Minibinder variants for a PDZ domain of human Partitioning defective 3 homolog

A PDZ domain presents a groove between a strand and a helix, where backbone groups that need hydrogen bonds lie close to both oily and charged side chains. A binder has to displace water from this mixed surface and compensate each polar group it buries. Here the target is a PDZ domain of human Partitioning defective 3 homolog, and the binder is an 89-residue minibinder. All structures and binding changes described are computed predictions, not measurements.

Target sequence: MVKLVEVPNDGGPLGIHVVPFSARGGRTLGLLVKRLEKGGKAEHENLFRENDCIVRINDGDLRNRRFEQAQHMFRQAMRTPIIWFHVVP

Starting binder: GSADDEGLELYAIVTQKGDTAFVDLAEINTKTGKKKPFPTFEVTKNDPEEVSELLEMLKAMIKAAKGKVKKDLKKNYKALKKFKKLISQ

The two are predicted to dock like this:
Amino acid sequence: MVKLVEVPNDGGPLGIHVVPFSARGGRTLGLLVKRLEKGGKAEHENLFRENDCIVRINDGDLRNRRFEQAQHMFRQAMRTPIIWFHVVP
Amino acid sequence: GSADDEGLELYAIVTQKGDTAFVDLAEINTKTGKKKPFPTFEVTKNDPEEVSELLEMLKAMIKAAKGKVKKDLKKNYKALKKFKKLISQ
Repeated sequence: MVKLVEVPNDGGPLGIHVVPFSARGGRTLGLLVKRLEKGGKAEHENLFRENDCIVRINDGDLRNRRFEQAQHMFRQAMRTPIIWFHVVP
Repeated sequence: GSADDEGLELYAIVTQKGDTAFVDLAEINTKTGKKKPFPTFEVTKNDPEEVSELLEMLKAMIKAAKGKVKKDLKKNYKALKKFKKLISQ
């Protein structure tokens, strides 16, 4: 059900377009991968597919979080040498 | 950390093409102008709750920002708010 995606963090863009997937009340349920940029990292390395839902980044669960908290967790993850995404396809 | 507070701020750029809005997030070093990109948020008229979530996120970013970044965030917040009004008709 959940797959683990390992992304080496070279500081460049992931090459995905996402939409927030949220419960009522502003709580984040995840980030839905809406589109892969042509020739981008995600497409080239087969990291994500359209309609994958990112539900965890490293040790940070996106579910039941406000967007402000989710943004902070993403910011912290971009400082690590490897980013681990938990994805619901 | 506190060691990374050397003018690092989060900002967003909102652009619109037809019925789609794009929200590009980045962490910018205001001293050097360098940006660390995030995935692009892509929302349409079919994503009204997600647009509201992004507006709340931008509002929080504005509260934390200062100077030119705060002014630019307010401009982009207004652009996304206008998009929300347009898709809510």

Each round makes replacements in the baseline, the best binder so far. The first baseline is the starting design, which cannot be placed reliably on the target.

In round 1, p.Leu54Ala is flagged as lowering predicted affinity. It shortens a hydrophobic side chain in the binder's first helix. Neither version has a dependable pose, so the comparison is uncertain and no contact explains it. Leu54 stays.

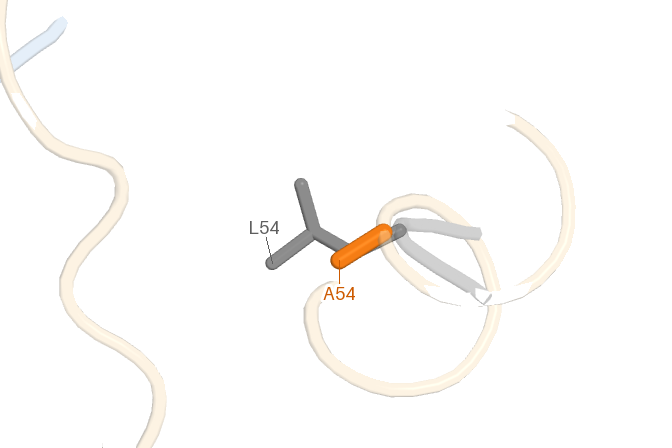
The p.Leu54Ala site with the old binder laid onto the new pose, the old side chain gray and the new one orange; target residues, blue in other close-ups, are too distant to draw. Throughout, dashed lines are the polar contacts of just the one model drawn; the text goes by what most predictions agree on, which may be fewer bonds.

Given p.Glu50Lys and p.Ala64Lys in round 2, binding is expected to be greatly improved. Both lie in the first helix, and the binder now takes a defined position. Lys50 rests against target Pro20 and Phe67, plausibly through its hydrocarbon stem, while Lys64 finds no consistent partner. Neither replacement is tested alone, and both enter the baseline.

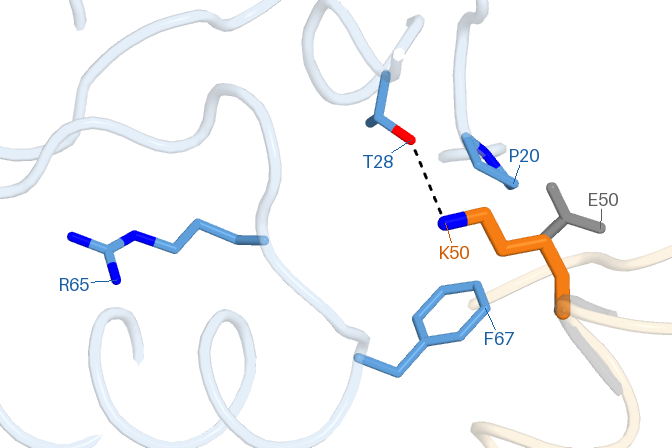
The p.Glu50Lys site with target Pro20, Thr28, Arg65 and Phe67, the old binder laid onto the new pose.

Round 3 assesses p.Phe38Pro with p.Glu42Arg, and the variant is predicted to bind far less strongly than the baseline. In the binder's third strand, Phe38 lies against target Gln71, Phe74, Arg75 and Met78. Binder Glu42 hydrogen-bonds to target His17, pairs its backbone with Val18 and forms a salt bridge with Arg35. The variant has no reliable pose. Proline removes a ring and a backbone hydrogen-bond donor, and arginine reverses a charge, so either could be responsible.

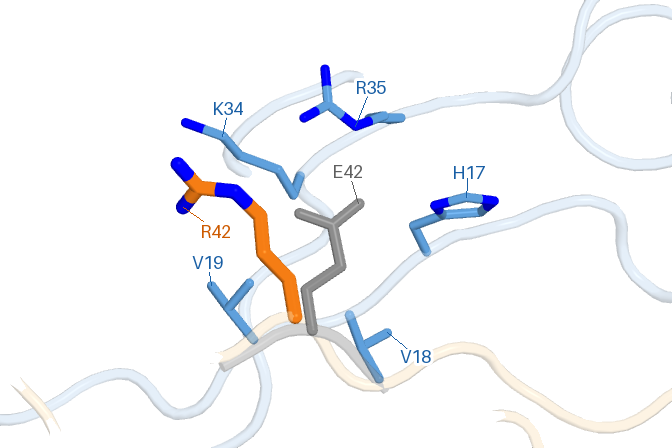
The p.Glu42Arg site laid onto the earlier pose, with target His17, Val18, Lys34 and Arg35.

The takeaway for p.Asp5Glu in round 4 is that predicted binding holds about steady. Asp5, in a binder loop, forms a salt bridge with target Arg79, whereas the longer glutamate makes no lasting contact. That bridge seems to contribute little. The baseline keeps Asp5.

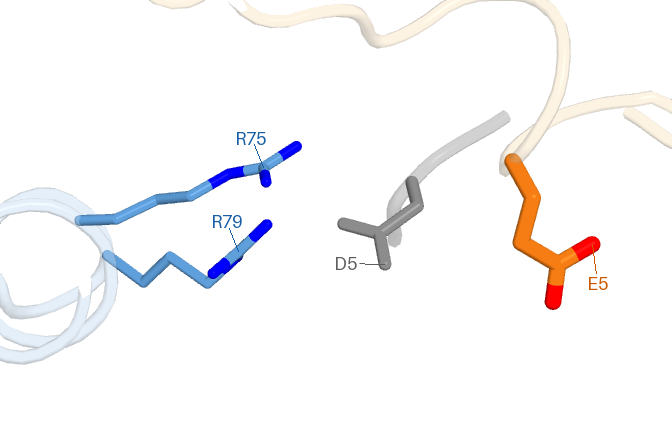
The p.Asp5Glu site with target Arg75 and Arg79.

In round 5, p.Lys50Gly with p.Leu54Phe is expected to weaken binding sharply. Gly50 gives up the contacts with target Pro20 and Phe67, while Phe54 meets Phe67 as leucine does. Binder Phe41 gains target Leu31, but binder Val43 loses Phe67, and binder Leu25 and Phe38 lose target Gln71. Glycine may loosen the helix, or the larger ring may displace its neighbours. Neither is kept.

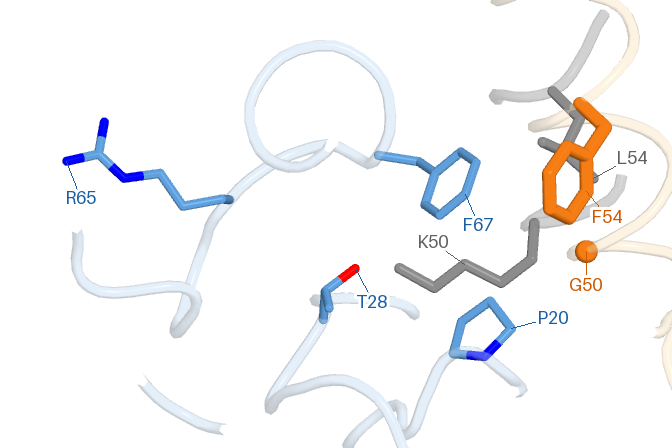
The p.Lys50Gly and p.Leu54Phe sites with target Pro20, Thr28, Arg65 and Phe67.

Round 6 combines p.Glu42Lys and p.Met57Phe, and predicted affinity is down steeply. In the baseline helix, Met57 sits against target Phe67, Glu68 and Gln71, but the variant cannot be placed with confidence. A positive residue again replaces the partner of target Arg35, making repulsion a plausible cause, though this pair does not isolate it.

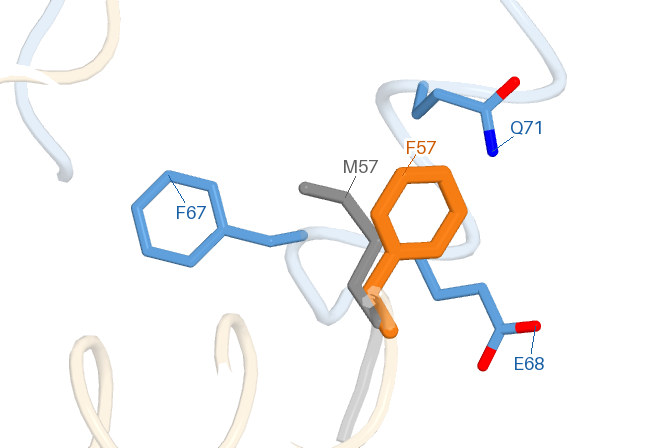
The p.Met57Phe site laid onto the earlier pose, with target Phe67, Glu68 and Gln71.

With p.Glu53Met alone in round 7, binding is expected to be much diminished. Binder Glu53 leans from the helix onto target Arg66 and hydrogen-bonds to the backbone of Phe67, at the start of a target helix, where negative charge is generally favorable. Methionine is a poor substitute for that bond, which may be why no dependable pose remains.

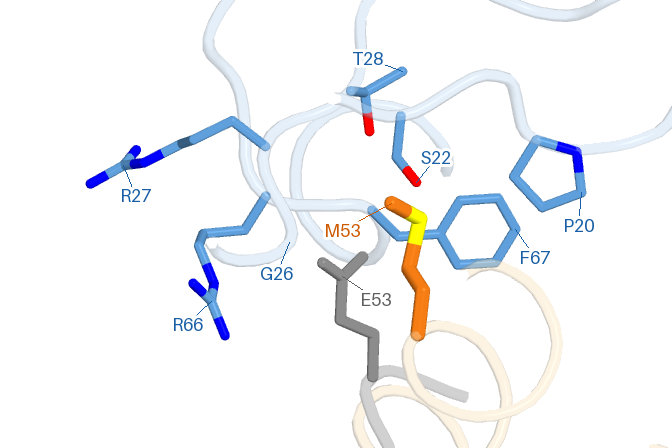
The p.Glu53Met site with target residues including Pro20, Ser22, Arg66 and Phe67.

Round 8 assesses p.Glu53Ala, which is also modelled as binding far less strongly. The pose is again uncertain. Since both a long and a short nonpolar side chain fare badly, this baseline probably depends on the glutamate's hydrogen bond. Glu53 stays.

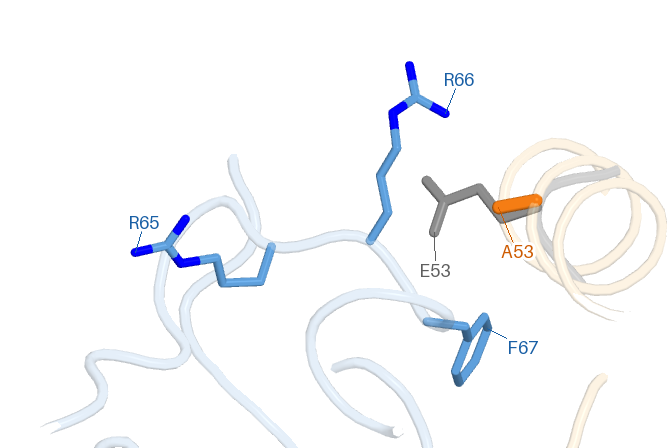
The p.Glu53Ala site laid onto the earlier pose, with target Arg65, Arg66 and Phe67.

For p.Leu25Arg with p.Leu54Val in round 9, the takeaway is that predicted binding deteriorates. Leu25, in the binder's second strand, packs against target Gln71, which arginine only grazes. Val54 merely brushes target Pro20 and Phe67, where leucine sits firmly on Phe67. Binder Val43 and Lys50 also lose Phe67, and binder Glu53 loses its packing against target Arg66. The interface appears looser, and the pair is dropped.

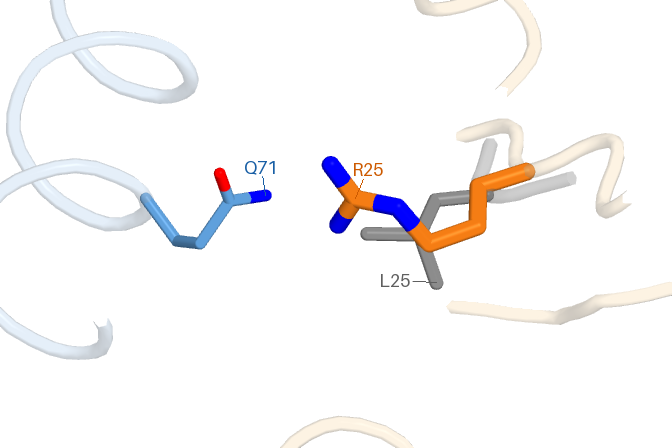
The p.Leu25Arg site with target Gln71.

In round 10, p.Pro37Thr is expected to weaken binding greatly. Pro37, in the binder's third strand, rests on target Pro13, while threonine only skims Pro13 and Met78. A new hydrogen bond from binder Lys36 to the target Met78 backbone does not compensate. Proline probably supplies both a snug fit and useful stiffness, and it stays.

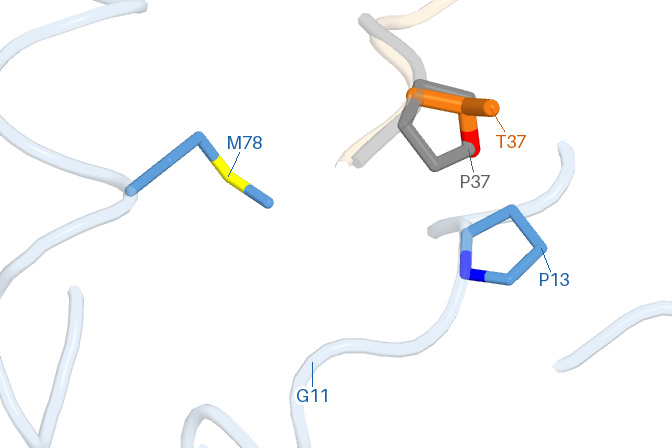
The p.Pro37Thr site with target Gly11, Pro13 and Met78.

Round 11 pairs p.Glu42Asn with p.Leu54Ile, and predicted affinity is flagged as far lower. No trustworthy pose remains. Asparagine is shorter than glutamate and cannot form the salt bridge to target Arg35, while isoleucine reshapes the side chain that meets target Phe67. Losing the charge may be harmful even without reversing it, but the two effects cannot be separated.

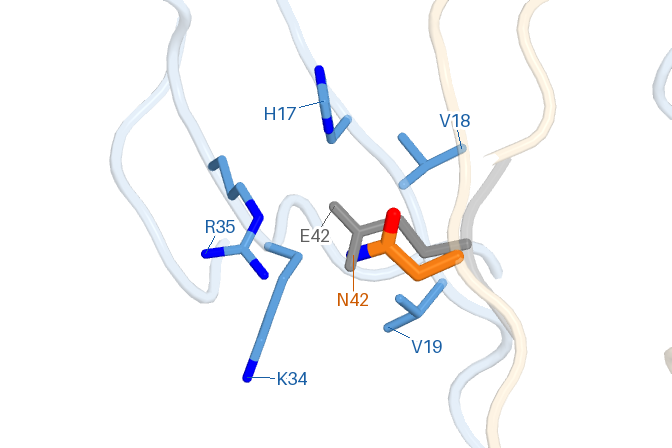
The p.Glu42Asn site laid onto the earlier pose, with target His17, Val18, Lys34 and Arg35.

Given p.Pro39Met in round 12, much improved binding is expected. Pro39, in the binder's third strand, contacts target Ile16, Val18 and Phe74, whereas methionine reaches Leu14, Ile16, Val18 and Leu31. The pose shifts: binder Leu10 moves from target Arg75 to Phe74 and Met78, binder Leu25 moves from Gln71 to Phe74, and binder Glu27 loses its salt bridge to Arg75. A flexible nonpolar chain probably fills the groove better, and removing proline may also relax the strand. Met39 joins the baseline.

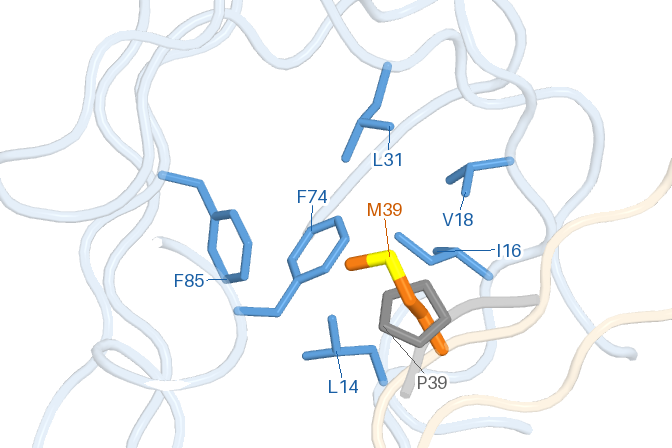
The p.Pro39Met site with target Leu14, Ile16, Val18, Leu31, Phe74 and Phe85.

Round 13 assesses p.Leu25Trp with p.Phe41Trp, and predicted binding is far weaker than the baseline's. Trp25 loses leucine's contact with target Phe74. In the third strand, Trp41 keeps target Val18, Leu31, Phe67 and Phe74 but loses Pro20. Despite some gains elsewhere, binder Met39 parts from Val18 and Leu31, and binder Leu10 from Phe74. This suggests that one or both tryptophans are too bulky, and neither is kept.

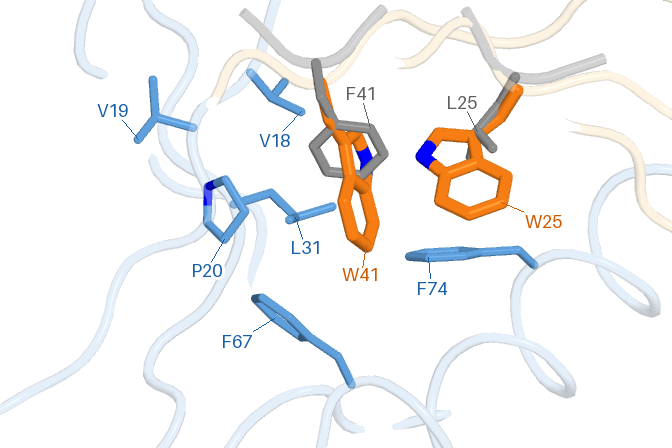
The p.Phe41Trp and p.Leu25Trp sites with target Val18, Pro20, Leu31, Phe67 and Phe74.

In round 14, p.Lys50Ala, p.Glu53Leu, p.Met57Phe and p.Ala60His together are expected to improve binding. Along the binder helix, Ala50 rests on target Pro20, replacing lysine's contact with Val19 and bond to the Pro20 backbone. Leu53 gives up a hydrogen bond to target Ser22 and lies across Pro20, Phe21, Ser22 and Phe67. Phe57 adds target Gln71 to methionine's contacts with Phe67, Glu68 and Phe74, and His60 settles against Glu68, which alanine hardly reaches. Binder Met39 exchanges target Val18 for Phe74.

All four enter the baseline, with none singled out for credit. By this round, binder Glu53 no longer bonds to the target Phe67 backbone, which may explain why a nonpolar residue is tolerated here but not in rounds 7 and 8. Phe57, part of the unfavorable pair in round 6, is likewise acceptable in this setting.

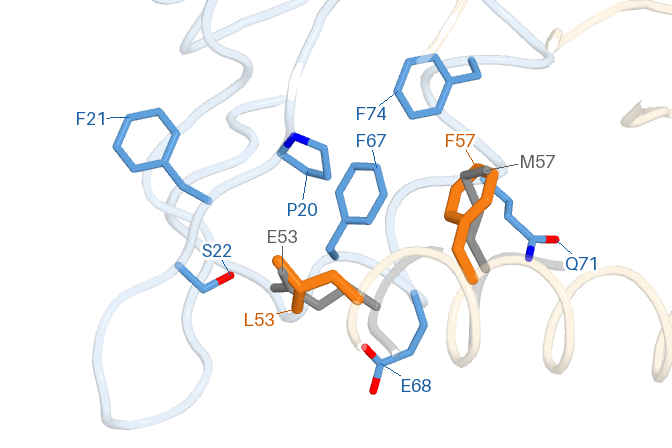
The p.Met57Phe and p.Glu53Leu sites with target Pro20, Phe21, Ser22, Phe67, Glu68, Gln71 and Phe74.

Round 15 makes p.His60Gly and p.Lys64Ser, and predicted affinity is roughly flat. Gly60 retains only faint contact with target Glu68, while Ser64 hydrogen-bonds to target Gln71, which lysine only brushes. Binder Lys63 gains a salt bridge to Glu68, and binder Lys36 loses its bond to target Met78. Gains and losses may cancel, and the baseline is unchanged.

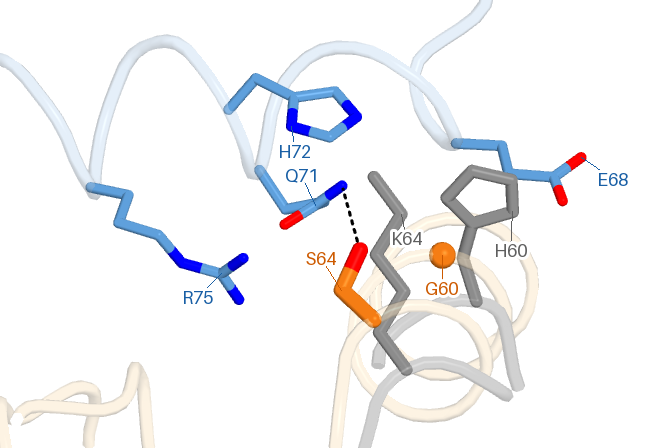
The p.His60Gly and p.Lys64Ser sites with target Glu68, Gln71, His72 and Arg75.

Given p.Glu9Pro, p.Leu53Ile, p.Glu56Pro and p.Phe57Leu in round 16, diminished binding is expected. Ile53 loses target Ser22, and Leu57 loses Phe74, as does binder Met39. Position 9, in the binder's first strand, hardly meets the target either way. Pro56 removes a negative charge near target Glu68, but prolines tend to disturb strands and helices. That disturbance, the thinner packing or both may outweigh the relief.

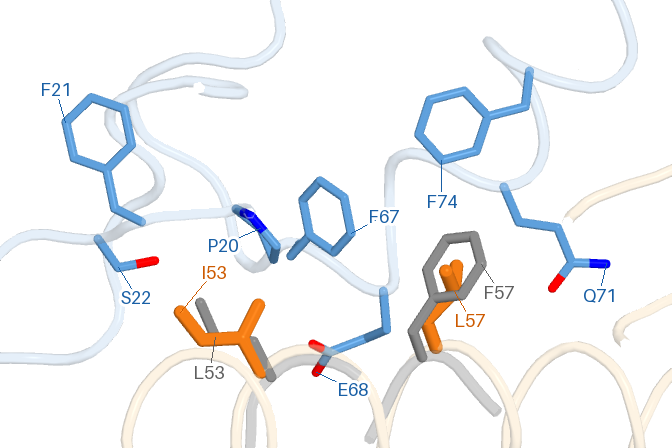
The p.Phe57Leu and p.Leu53Ile sites with target Pro20, Phe21, Ser22, Phe67, Glu68, Gln71 and Phe74.

The best design overall is that of round 14, carrying p.Pro39Met, p.Glu50Ala, p.Glu53Leu, p.Met57Phe, p.Ala60His and p.Ala64Lys relative to the start. Its modelled interface is confident, and it is predicted to bind far better than the starting design.

Final binder: GSADDEGLELYAIVTQKGDTAFVDLAEINTKTGKKKPFMTFEVTKNDPEAVSLLLEFLKHMIKKAKGKVKKDLKKNYKALKKFKKLISQ

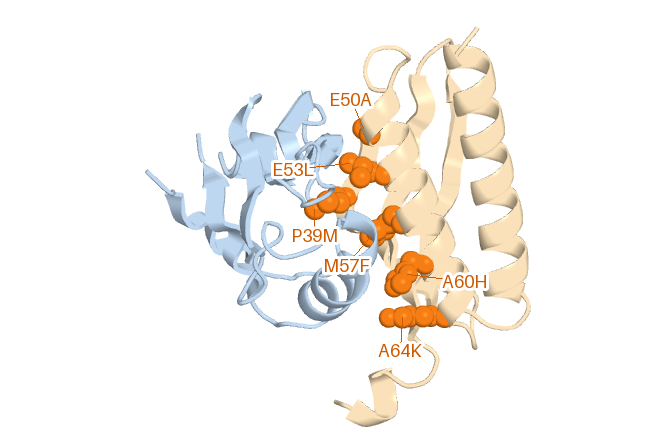
The whole final complex, with the target pale blue, the binder pale orange and side chains that differ from the start as orange spheres.

The predictions favor a binder strand that pairs its backbone with target Leu14, Ile16 and Val18 and fills the groove with nonpolar side chains. The clearest evidence is for flexible Met39 in the groove and rigid Pro37 against target Pro13. Binder Phe38 and Phe41 supply aromatic packing, and acidic Glu42 complements target His17 and Arg35, although these three are only tested in combinations.

They also favor a nonpolar helix face, here binder Ala50, Leu53, Leu54 and Phe57, over target Pro20, Phe67 and Phe74, with binder Leu25 alongside. Binder positions 5, 60 and 64 appear more permissive. The variants argue against losing the acid at 42, exchanging the leucine at 54, placing tryptophans at 25 and 41 together, or adding prolines to strands and helices. They also caution against removing Glu53 in a pose where it bonds to the target's backbone.